User: The target is an M24 family metallopeptidase from an unclassified Paenibacillus, possibly just one domain of it, and the binder is a 69-residue minibinder.

Target: MASGIRSSYPHGEASHKEIERGDTVILDFGATYEGYVSDITRTIAVGQPDSRLDDSYYLVLEAQKAGLRAIRSGMKSKELDSIIRAPFIREGMNAHFTHGAGHSIGLDIHEAPYISSRSEHKFAEHTIMTIEPGLYFQGVGGVRIEDDVLVKSEDNCTLSKSPKSDLLVLPFY

Starting binder: MEEKFEELAEALNDFIERLLAYLSGDDDVDDGLDEEEVEDLLKNGSSVEVSSDGDDPDFSIWVHVEVVN

The predicted pose of the binder on its target:
């Protein structure tokens, strides 16, 4: 584990860096089965991180959970985006959230899924959306937490259930 | 349709929990993960195929590792 870990990242900004004590590591998992897709991101730390990264983890978690609770059929994409960003704006961190808050996951095509961030598009019932806020600090680290949610008429169902309530801190050797 | 998404999410969740348990250093846990495969996954990002039951094609699972500089 102490040897350098390098990643290629096709889906957003990535930096190539050996893991050091106190780093956060973003693990972006994907899965497919018969055209169906699942997309889950979890962030871990290697050695106890700086309190800014620790605080950022819980701020991202707050934002992410707010999005999961809020999404409903008929809600506009920009309204959900505003809900997700509110904790970041409150803490003066919004500039560190540098990508969209989520996208739709494709199915066999009836209609094209829309990536719903900062748009007037209204979520349709039976749409599956990712909710994936993140905060990134050059020279320090980053955090992203992502889950898939099925939109229903009066509620929603989070499909991914990997633990996220506490930042997992791995031993550093 | 919903069932297949739920099933896929469960498979991915199980893989994530096994990987995180492995990374946490749980001694003697039979998580079904090969040390060499995990090292390769973390260094290079890799696909891991998860077997389904006998009638369905295998699930394909991958991870992309990102460390912000």
């Amino acid at each position: 584990m102490a040897s350098g870990i390098r990643s290629s990242y096709p889906h957003g900004e990535a930096s190539h860096k050996e893991i050091e004590r106190g780093d956060t590591v973003i693990l972006d998992f994907g899965a497919t089965y018969e055209g169906y897709v699942s997309d889950i991101t979890r962030t871990i730390a290697v050695g106890q991180p700086d309190s800014r990264l620790d605080d950022s983890y819980y701020l991202v978690l707050e934002a992410q959970k707010a999005g999961l609770r809020a999404i409903r059929s008929g809600m506009k994409s920009k309204e959900l985006d505003s809900i997700i960003r509110a904790p970041f704006i409150r803490e003066g961190m919004n500039a560190h959230f540098t990508h969209g808050a989520g996208h739709s996951i494709g199915l066999d095509i009836h209609e094209a899924p829309y990536i719903s961030s900062r748009s007037e598009h209204k979520f349709a019932e039976h749409t599956i959306m990712t909710i994936e806020p993140g905060l990134y600090f050059q020279g320090v680290g980053g955090v992203r937490i992502e889950d898939d949610v099925l939109v229903k008429s009066e509620d929603n169902c989070t499909l991914s259930k990997s633990p996220k309530s506490d930042l997992l801190v791995l031993p550093f050797y | 349709m919903e069932e297949k998404f739920e099933e896929l999410a469960e498979a991915l969740n199980d893989f994530i929990e096994r990987l995180l348990a492995y990374l946490s250093g749980d001694d003697d846990v039979d998580d079904g993960l090969d040390e060499e495969e995990v090292e390769d996954l973390l260094k290079n990002g890799s696909s891991v195929e998860v077997s389904s039951d006998g009638d369905d094609p295998d699930f394909s699972i991958w991870v992309h590792v990102e460390v912000v500089n």

Where is the site?

Reply: The binder's second strand pairs with the target's strand from Ile26 to Thr32. Its first helix lies alongside, covering the target's Phe29, Ala31, Tyr36 and Ile40 and reaching the loop around Ser162. All structures and outcomes here come from computation, not laboratory measurement.

User: Would a binder with Leu42Phe outcompete the starting design?

Reply: Plausibly not; the predictions have them evenly matched. In the binder's second helix, Leu42 only grazes the target's Ile5 and Arg6. Phenylalanine reaches the target's Leu27, but the binder's Val67 loses touch with the target's Lys17. Leucine stays.

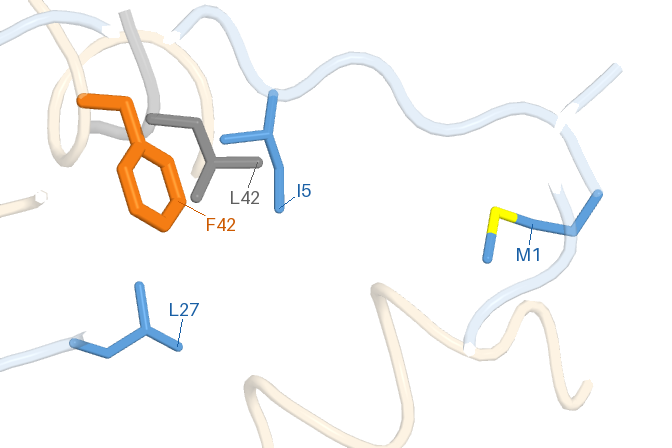
Leu42Phe near the target's Met1, Ile5 and Leu27, with the old side chain gray, the new one orange and target residues blue. These views use one predicted model apiece and draw its polar contacts as dashes; some don't hold up in repeat predictions, and the text doesn't count them.

User: Does Ser60Arg strengthen binding?

Reply: Yes, predicted binding strengthens. Both residues make the same backbone hydrogen bond from the binder's second strand to the target's Thr32, so the contacts don't explain the gain. This mutant becomes the best design so far.

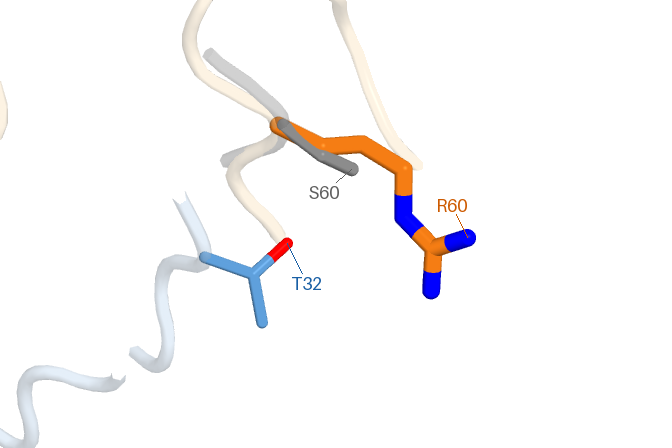
Ser60Arg beside the target's Thr32.

User: Suppose Lys4Glu is added. What happens to binding?

Reply: Probably little change from the best design so far. Lys4, early in the first helix, lies against the target's Tyr33 and Tyr36, hydrogen bonds to Tyr33 and forms a salt bridge with its Glu34. Glutamate keeps only the Tyr36 contact, suggesting those polar links are dispensable. Lysine remains.

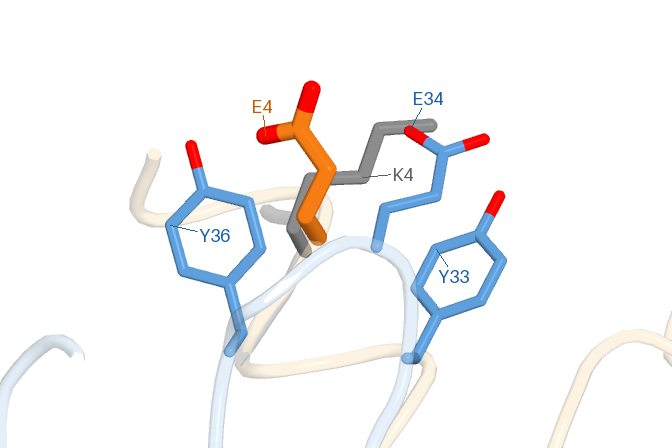
Lys4Glu with the target's Tyr33, Glu34 and Tyr36.

User: Is binding impaired by Lys43Arg?

Reply: No, it's predicted to be preserved. Lys43, in the second helix, brushes the target's Ser7, whereas arginine rests against the target's Ser8 and hydrogen bonds to it. Such bonds may gain little over bonds to water. The replacement is not kept.

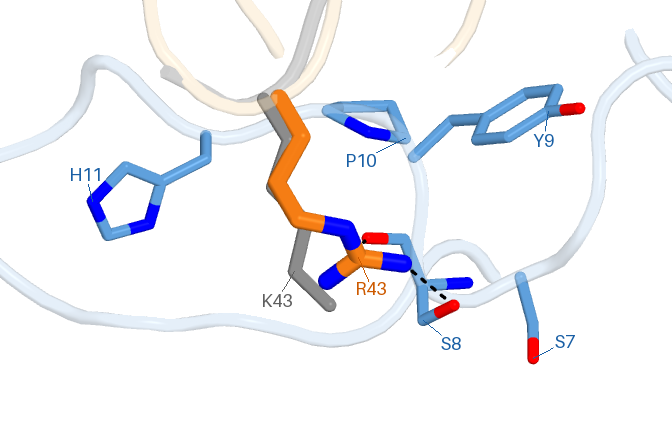
Lys43Arg beside the target's Ser7 through His11.

User: If we introduce Leu8Val and Asp58Pro together, should we expect improvement?

Reply: Yes, improvement is expected, and this becomes the best design so far. In the first helix, the smaller valine retains leucine's contacts with the target's Ala31 to Tyr33 and Tyr36 to Ser38. In the loop before the second strand, proline touches the target's Tyr33 less than aspartate does. The binder's Asn13 also gains a hydrogen bond to the backbone of the target's Leu159. Valine may fit more comfortably, or proline may stiffen the loop; neither can be credited alone.

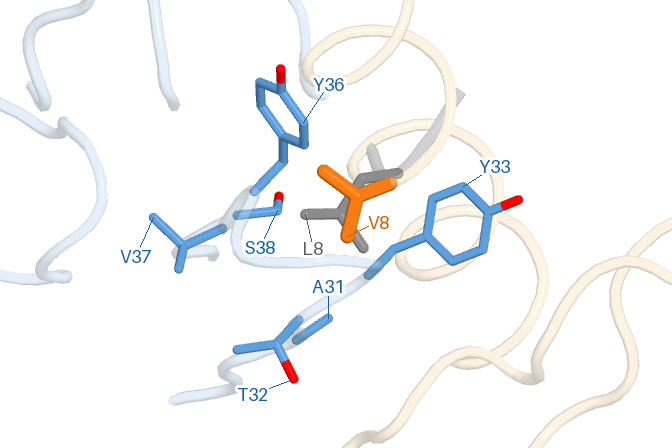
Leu8Val among the target's Ala31, Thr32, Tyr33, Tyr36, Val37 and Ser38.

User: Is Trp62Ser bad news for binding?

Reply: Neither good nor bad, by prediction. Trp62, on the second strand, covers the target's Gly30 to Thr32. Serine gives up that cover but retains the backbone hydrogen bond to Gly30, while the binder's Ile61 meets the target's Ala31. Strand pairing seems to matter more than the ring. Tryptophan stays.

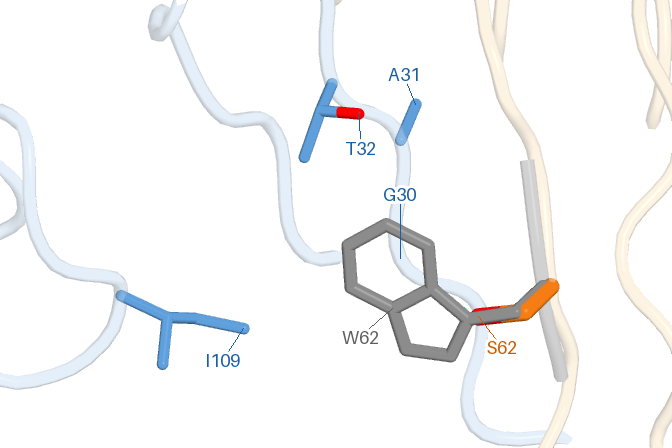
Trp62Ser with the target's Gly30, Ala31, Thr32 and Ile109.

User: Would Val8Tyr outcompete the best design so far?

Reply: No, it is predicted to lose by a wide margin. Of the target residues surrounding valine, tyrosine keeps only Tyr33 and Ser38, and the binder's Lys4 and Leu12 lose contacts too. A recess that accepts leucine or valine is probably too tight for this ring, so valine is retained.

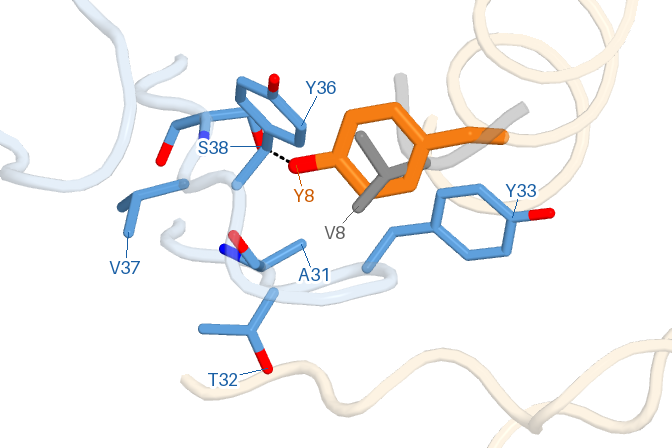
Val8Tyr among the target's Ala31 to Tyr33 and Tyr36 to Ser38.

User: Does combining Asp27Ser with Val65Lys strengthen binding?

Reply: No, modelled binding gets weaker. The binder's loop position 27 has no stable target contact either way. Val65, on the second strand, rests on the target's Leu27; lysine instead meets the target's Ser15 and hydrogen bonds to its Lys17 backbone, and the binder shifts. Losing a hydrophobic contact is a plausible cause, though this mutant cannot separate the replacements. Both are dropped.

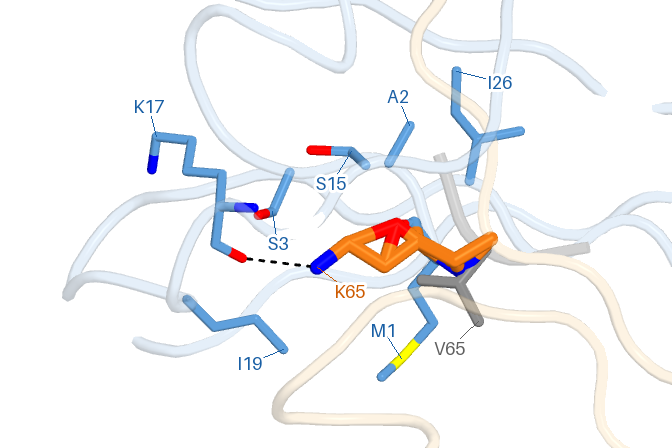
Val65Lys with target residues including Ser15, Lys17, Ile19 and Ile26.

User: Suppose Ala9Leu is introduced. What happens?

Reply: Predicted binding weakens sharply. Ala9, in the first helix, touches the target's Leu159. Leucine also reaches the target's Ser38, Ile40 and Asp148, but the binder's Val8 loses the target's Thr32, Val37 and Ser38. The extra bulk probably props the helix out of its seat. Alanine stays.

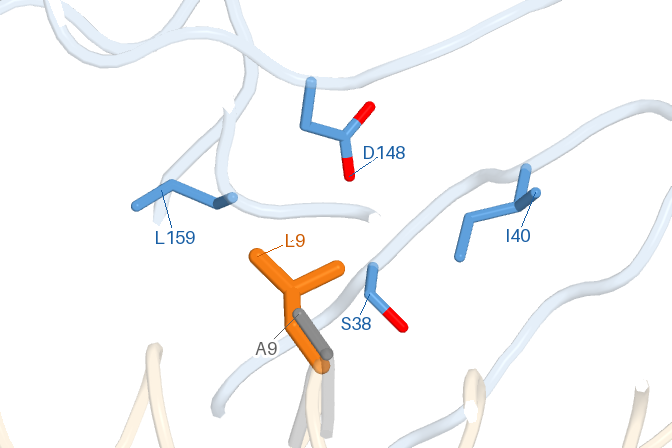
Ala9Leu with the target's Ser38, Ile40, Asp148 and Leu159.

User: Is binding impaired by Val65Asp?

Reply: Yes, it is predicted to be impaired, so valine remains. Its contact with the target's Leu27 fades to aspartate's glancing approaches to that residue and its surroundings, and the binder's Asn13 loses its bond to the target's Leu159. Together with the lysine mutant, this suggests that charge of either sign suits this hydrophobic spot poorly.

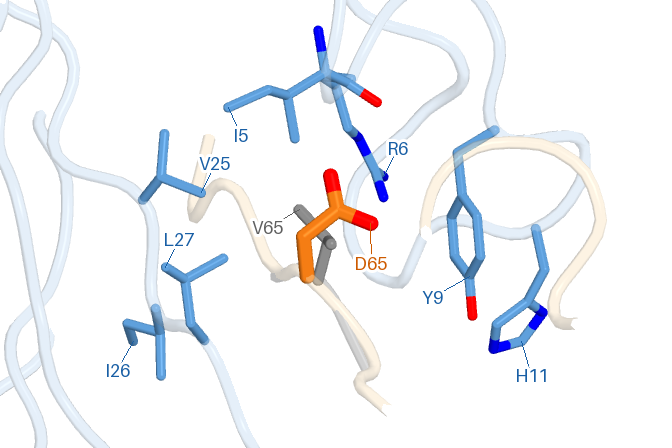
Val65Asp with target residues including Tyr9, Val25, Ile26 and Leu27.

User: If we introduce Phe5Tyr and Glu35Lys, should we expect improvement?

Reply: No, expect no meaningful change. Phe5, in the first helix, sits against the target's Tyr36, Gly106 and Ile128. Tyrosine keeps Tyr36 and Ile128, adds Val37 and hydrogen bonds to the Gly106 backbone. In the second helix, Glu35 skims the target's Arg6, while lysine finds no lasting partner. Neither replacement is carried forward.

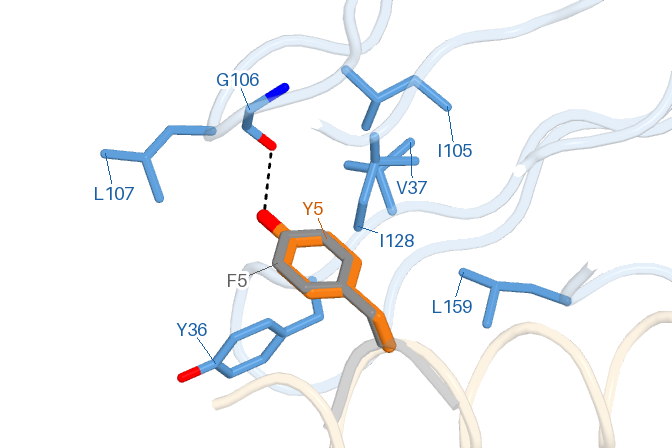
Phe5Tyr with target residues including Tyr36, Val37, Gly106 and Ile128.

User: Is Phe5Met bad news for binding?

Reply: Neither good nor bad in the predictions. Methionine keeps phenylalanine's partners on the target and adds Val37 and Ile105. This pocket apparently accepts a large, mostly hydrophobic side chain with or without a ring. Phenylalanine stays.

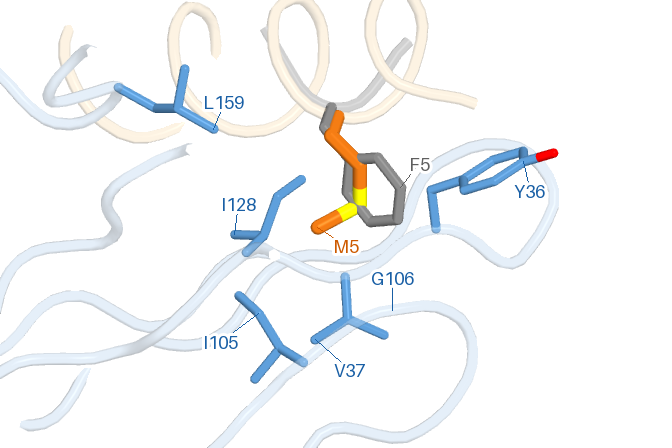
Phe5Met with target residues including Tyr36, Val37, Ile105 and Ile128.

User: Would Glu66Asn outcompete the best design so far?

Reply: Plausibly not; their predicted binding is about even. Glu66, on the second strand, lies against the target's Ile26, shares a backbone hydrogen bond with it and forms a salt bridge with the target's Arg144. Asparagine retains only the backbone bond, which appears to suffice. Glutamate remains.

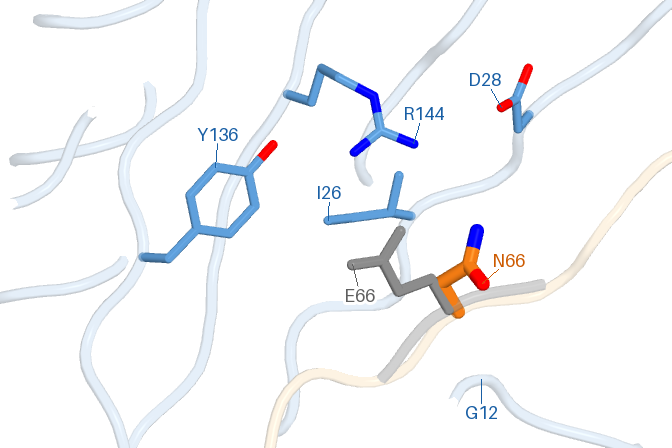
Glu66Asn with target residues including Ile26, Asp28 and Arg144.

User: Does Glu7Gly strengthen binding?

Reply: No, computed binding stays about the same. Glu7, in the first helix, hardly reaches the target's Tyr33, and glycine makes no lasting contact, so there is little to lose. Glycine tends to destabilize helices, but no cost shows here. It is not adopted.

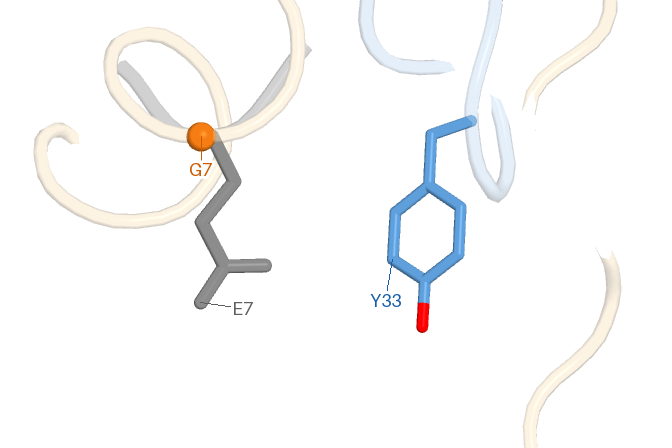
Glu7Gly near the target's Tyr33.

User: Suppose Leu23Tyr is introduced. What happens to binding?

Reply: It is predicted to weaken greatly. At the end of the first helix, Leu23 touches the target's Ile5 and Leu170 and makes a backbone hydrogen bond with its Gly4. Tyrosine keeps only Leu170. The larger ring may disturb how the target's N-terminal segment settles against the binder. Leucine stays.

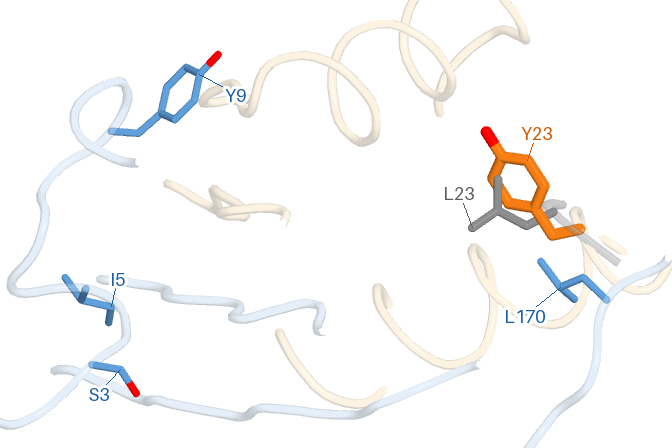
Leu23Tyr with the target's Ser3, Ile5, Tyr9 and Leu170.

User: Is binding impaired by Ala21Ser with Glu66Met?

Reply: No, it's expected to be preserved. Position 21, in the first helix, makes no steady contact as either residue. Methionine keeps the side-chain contact and backbone bond with the target's Ile26 but cannot form the salt bridge to its Arg144, again suggesting that the bridge is optional. Neither replacement is kept.

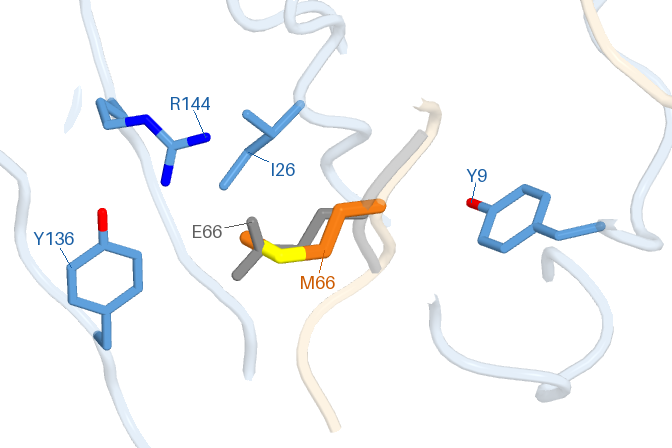
Glu66Met with the target's Tyr9, Ile26, Tyr136 and Arg144.

User: If we introduce Ser47Thr, should we expect improvement?

Reply: Yes, improvement is expected, giving a new best design so far. Neither residue at this loop position holds a contact with the target. Elsewhere, the binder's Ser52 meets the target's Tyr33 and its Asp56 hydrogen bonds to that tyrosine, while its Pro57 lets go. The binder's Leu42 also reaches the target's Ser8. Branched threonine may adjust the loop's shape, but any such effect is indirect and uncertain.

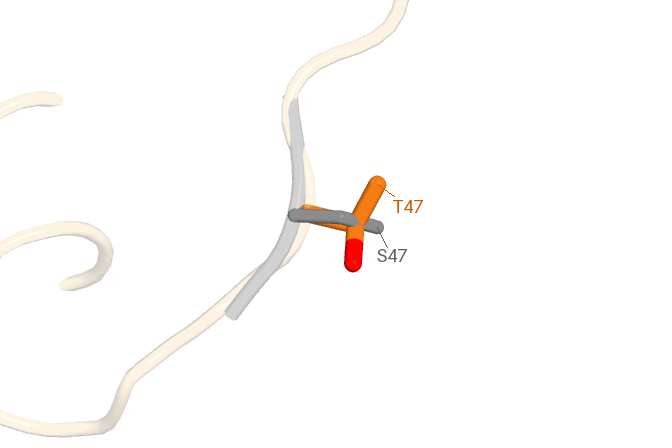
Ser47Thr, with no target residue close enough to be drawn.

User: Is Leu20Phe bad news for binding?

Reply: Neither good nor bad, as modelled. Leu20, in the first helix, touches the target's Leu168. Phenylalanine keeps that contact and extends to the target's Leu27, Arg42 and Ile44. There seems to be room for a ring, but filling it brings no evident benefit, so leucine remains.

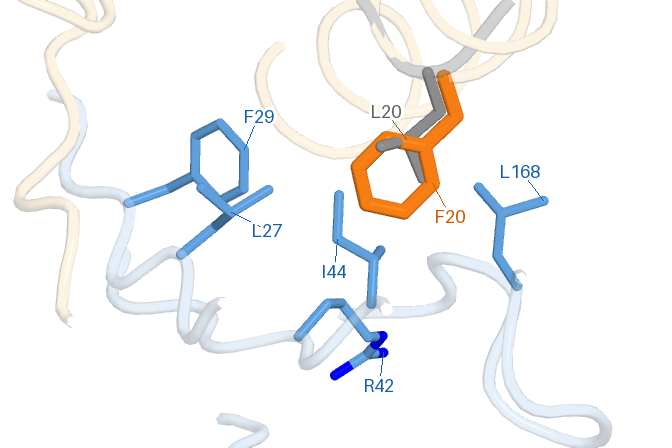
Leu20Phe with the target's Leu27, Phe29, Arg42, Ile44 and Leu168.

User: Which design comes out best overall?

Reply: The one carrying Leu8Val, Ser47Thr, Asp58Pro and Ser60Arg. It is predicted to bind far better than the starting design, and its interface is modelled with confidence.

Final binder: MEEKFEEVAEALNDFIERLLAYLSGDDDVDDGLDEEEVEDLLKNGSTVEVSSDGDDPPFRIWVHVEVVN

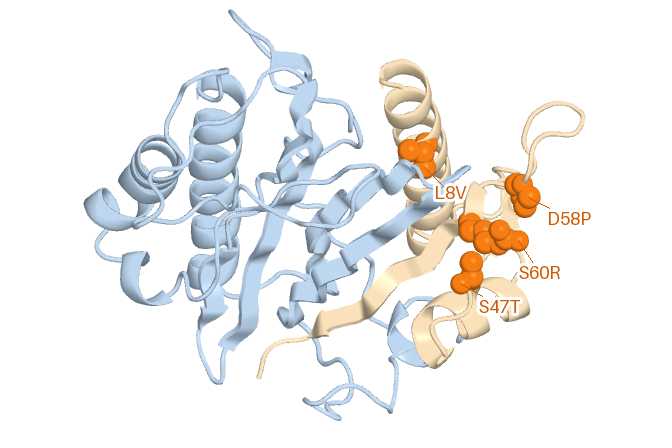
The final complex, with the target pale blue, the binder pale orange and side chains that differ from the start as orange spheres.

User: What does this target want from a binder?

Reply: The predictions favor a closely fitted hydrophobic helix beside a paired strand. On the binder's helix, they favor a large hydrophobic residue at position 5, a compact aliphatic one at 8, alanine at 9 and leucine at 23, while 20 accepts leucine or phenylalanine. The binder's Leu12, Ile16 and Leu19 cover the target's Phe29, and its Asn13 hydrogen bonds to the target's Ser162, though these positions are untested.

On the strand, binder positions 60, 62, 64 and 66 pair through their backbones with the target's Thr32, Gly30, Asp28 and Ile26. The side chains at 62 and 66 can vary, but 65 favors a hydrophobic residue such as valine against the target's Leu27. Arg60, Thr47 and the Val8 and Pro58 pair are also favored, for less certain reasons.

The predictions argue against added bulk at binder positions 8, 9 and 23 and against charge at 65. The salt bridges from 4 and 66 appear expendable, and extra contacts are no guarantee of better predicted binding, especially when they unseat a neighbor.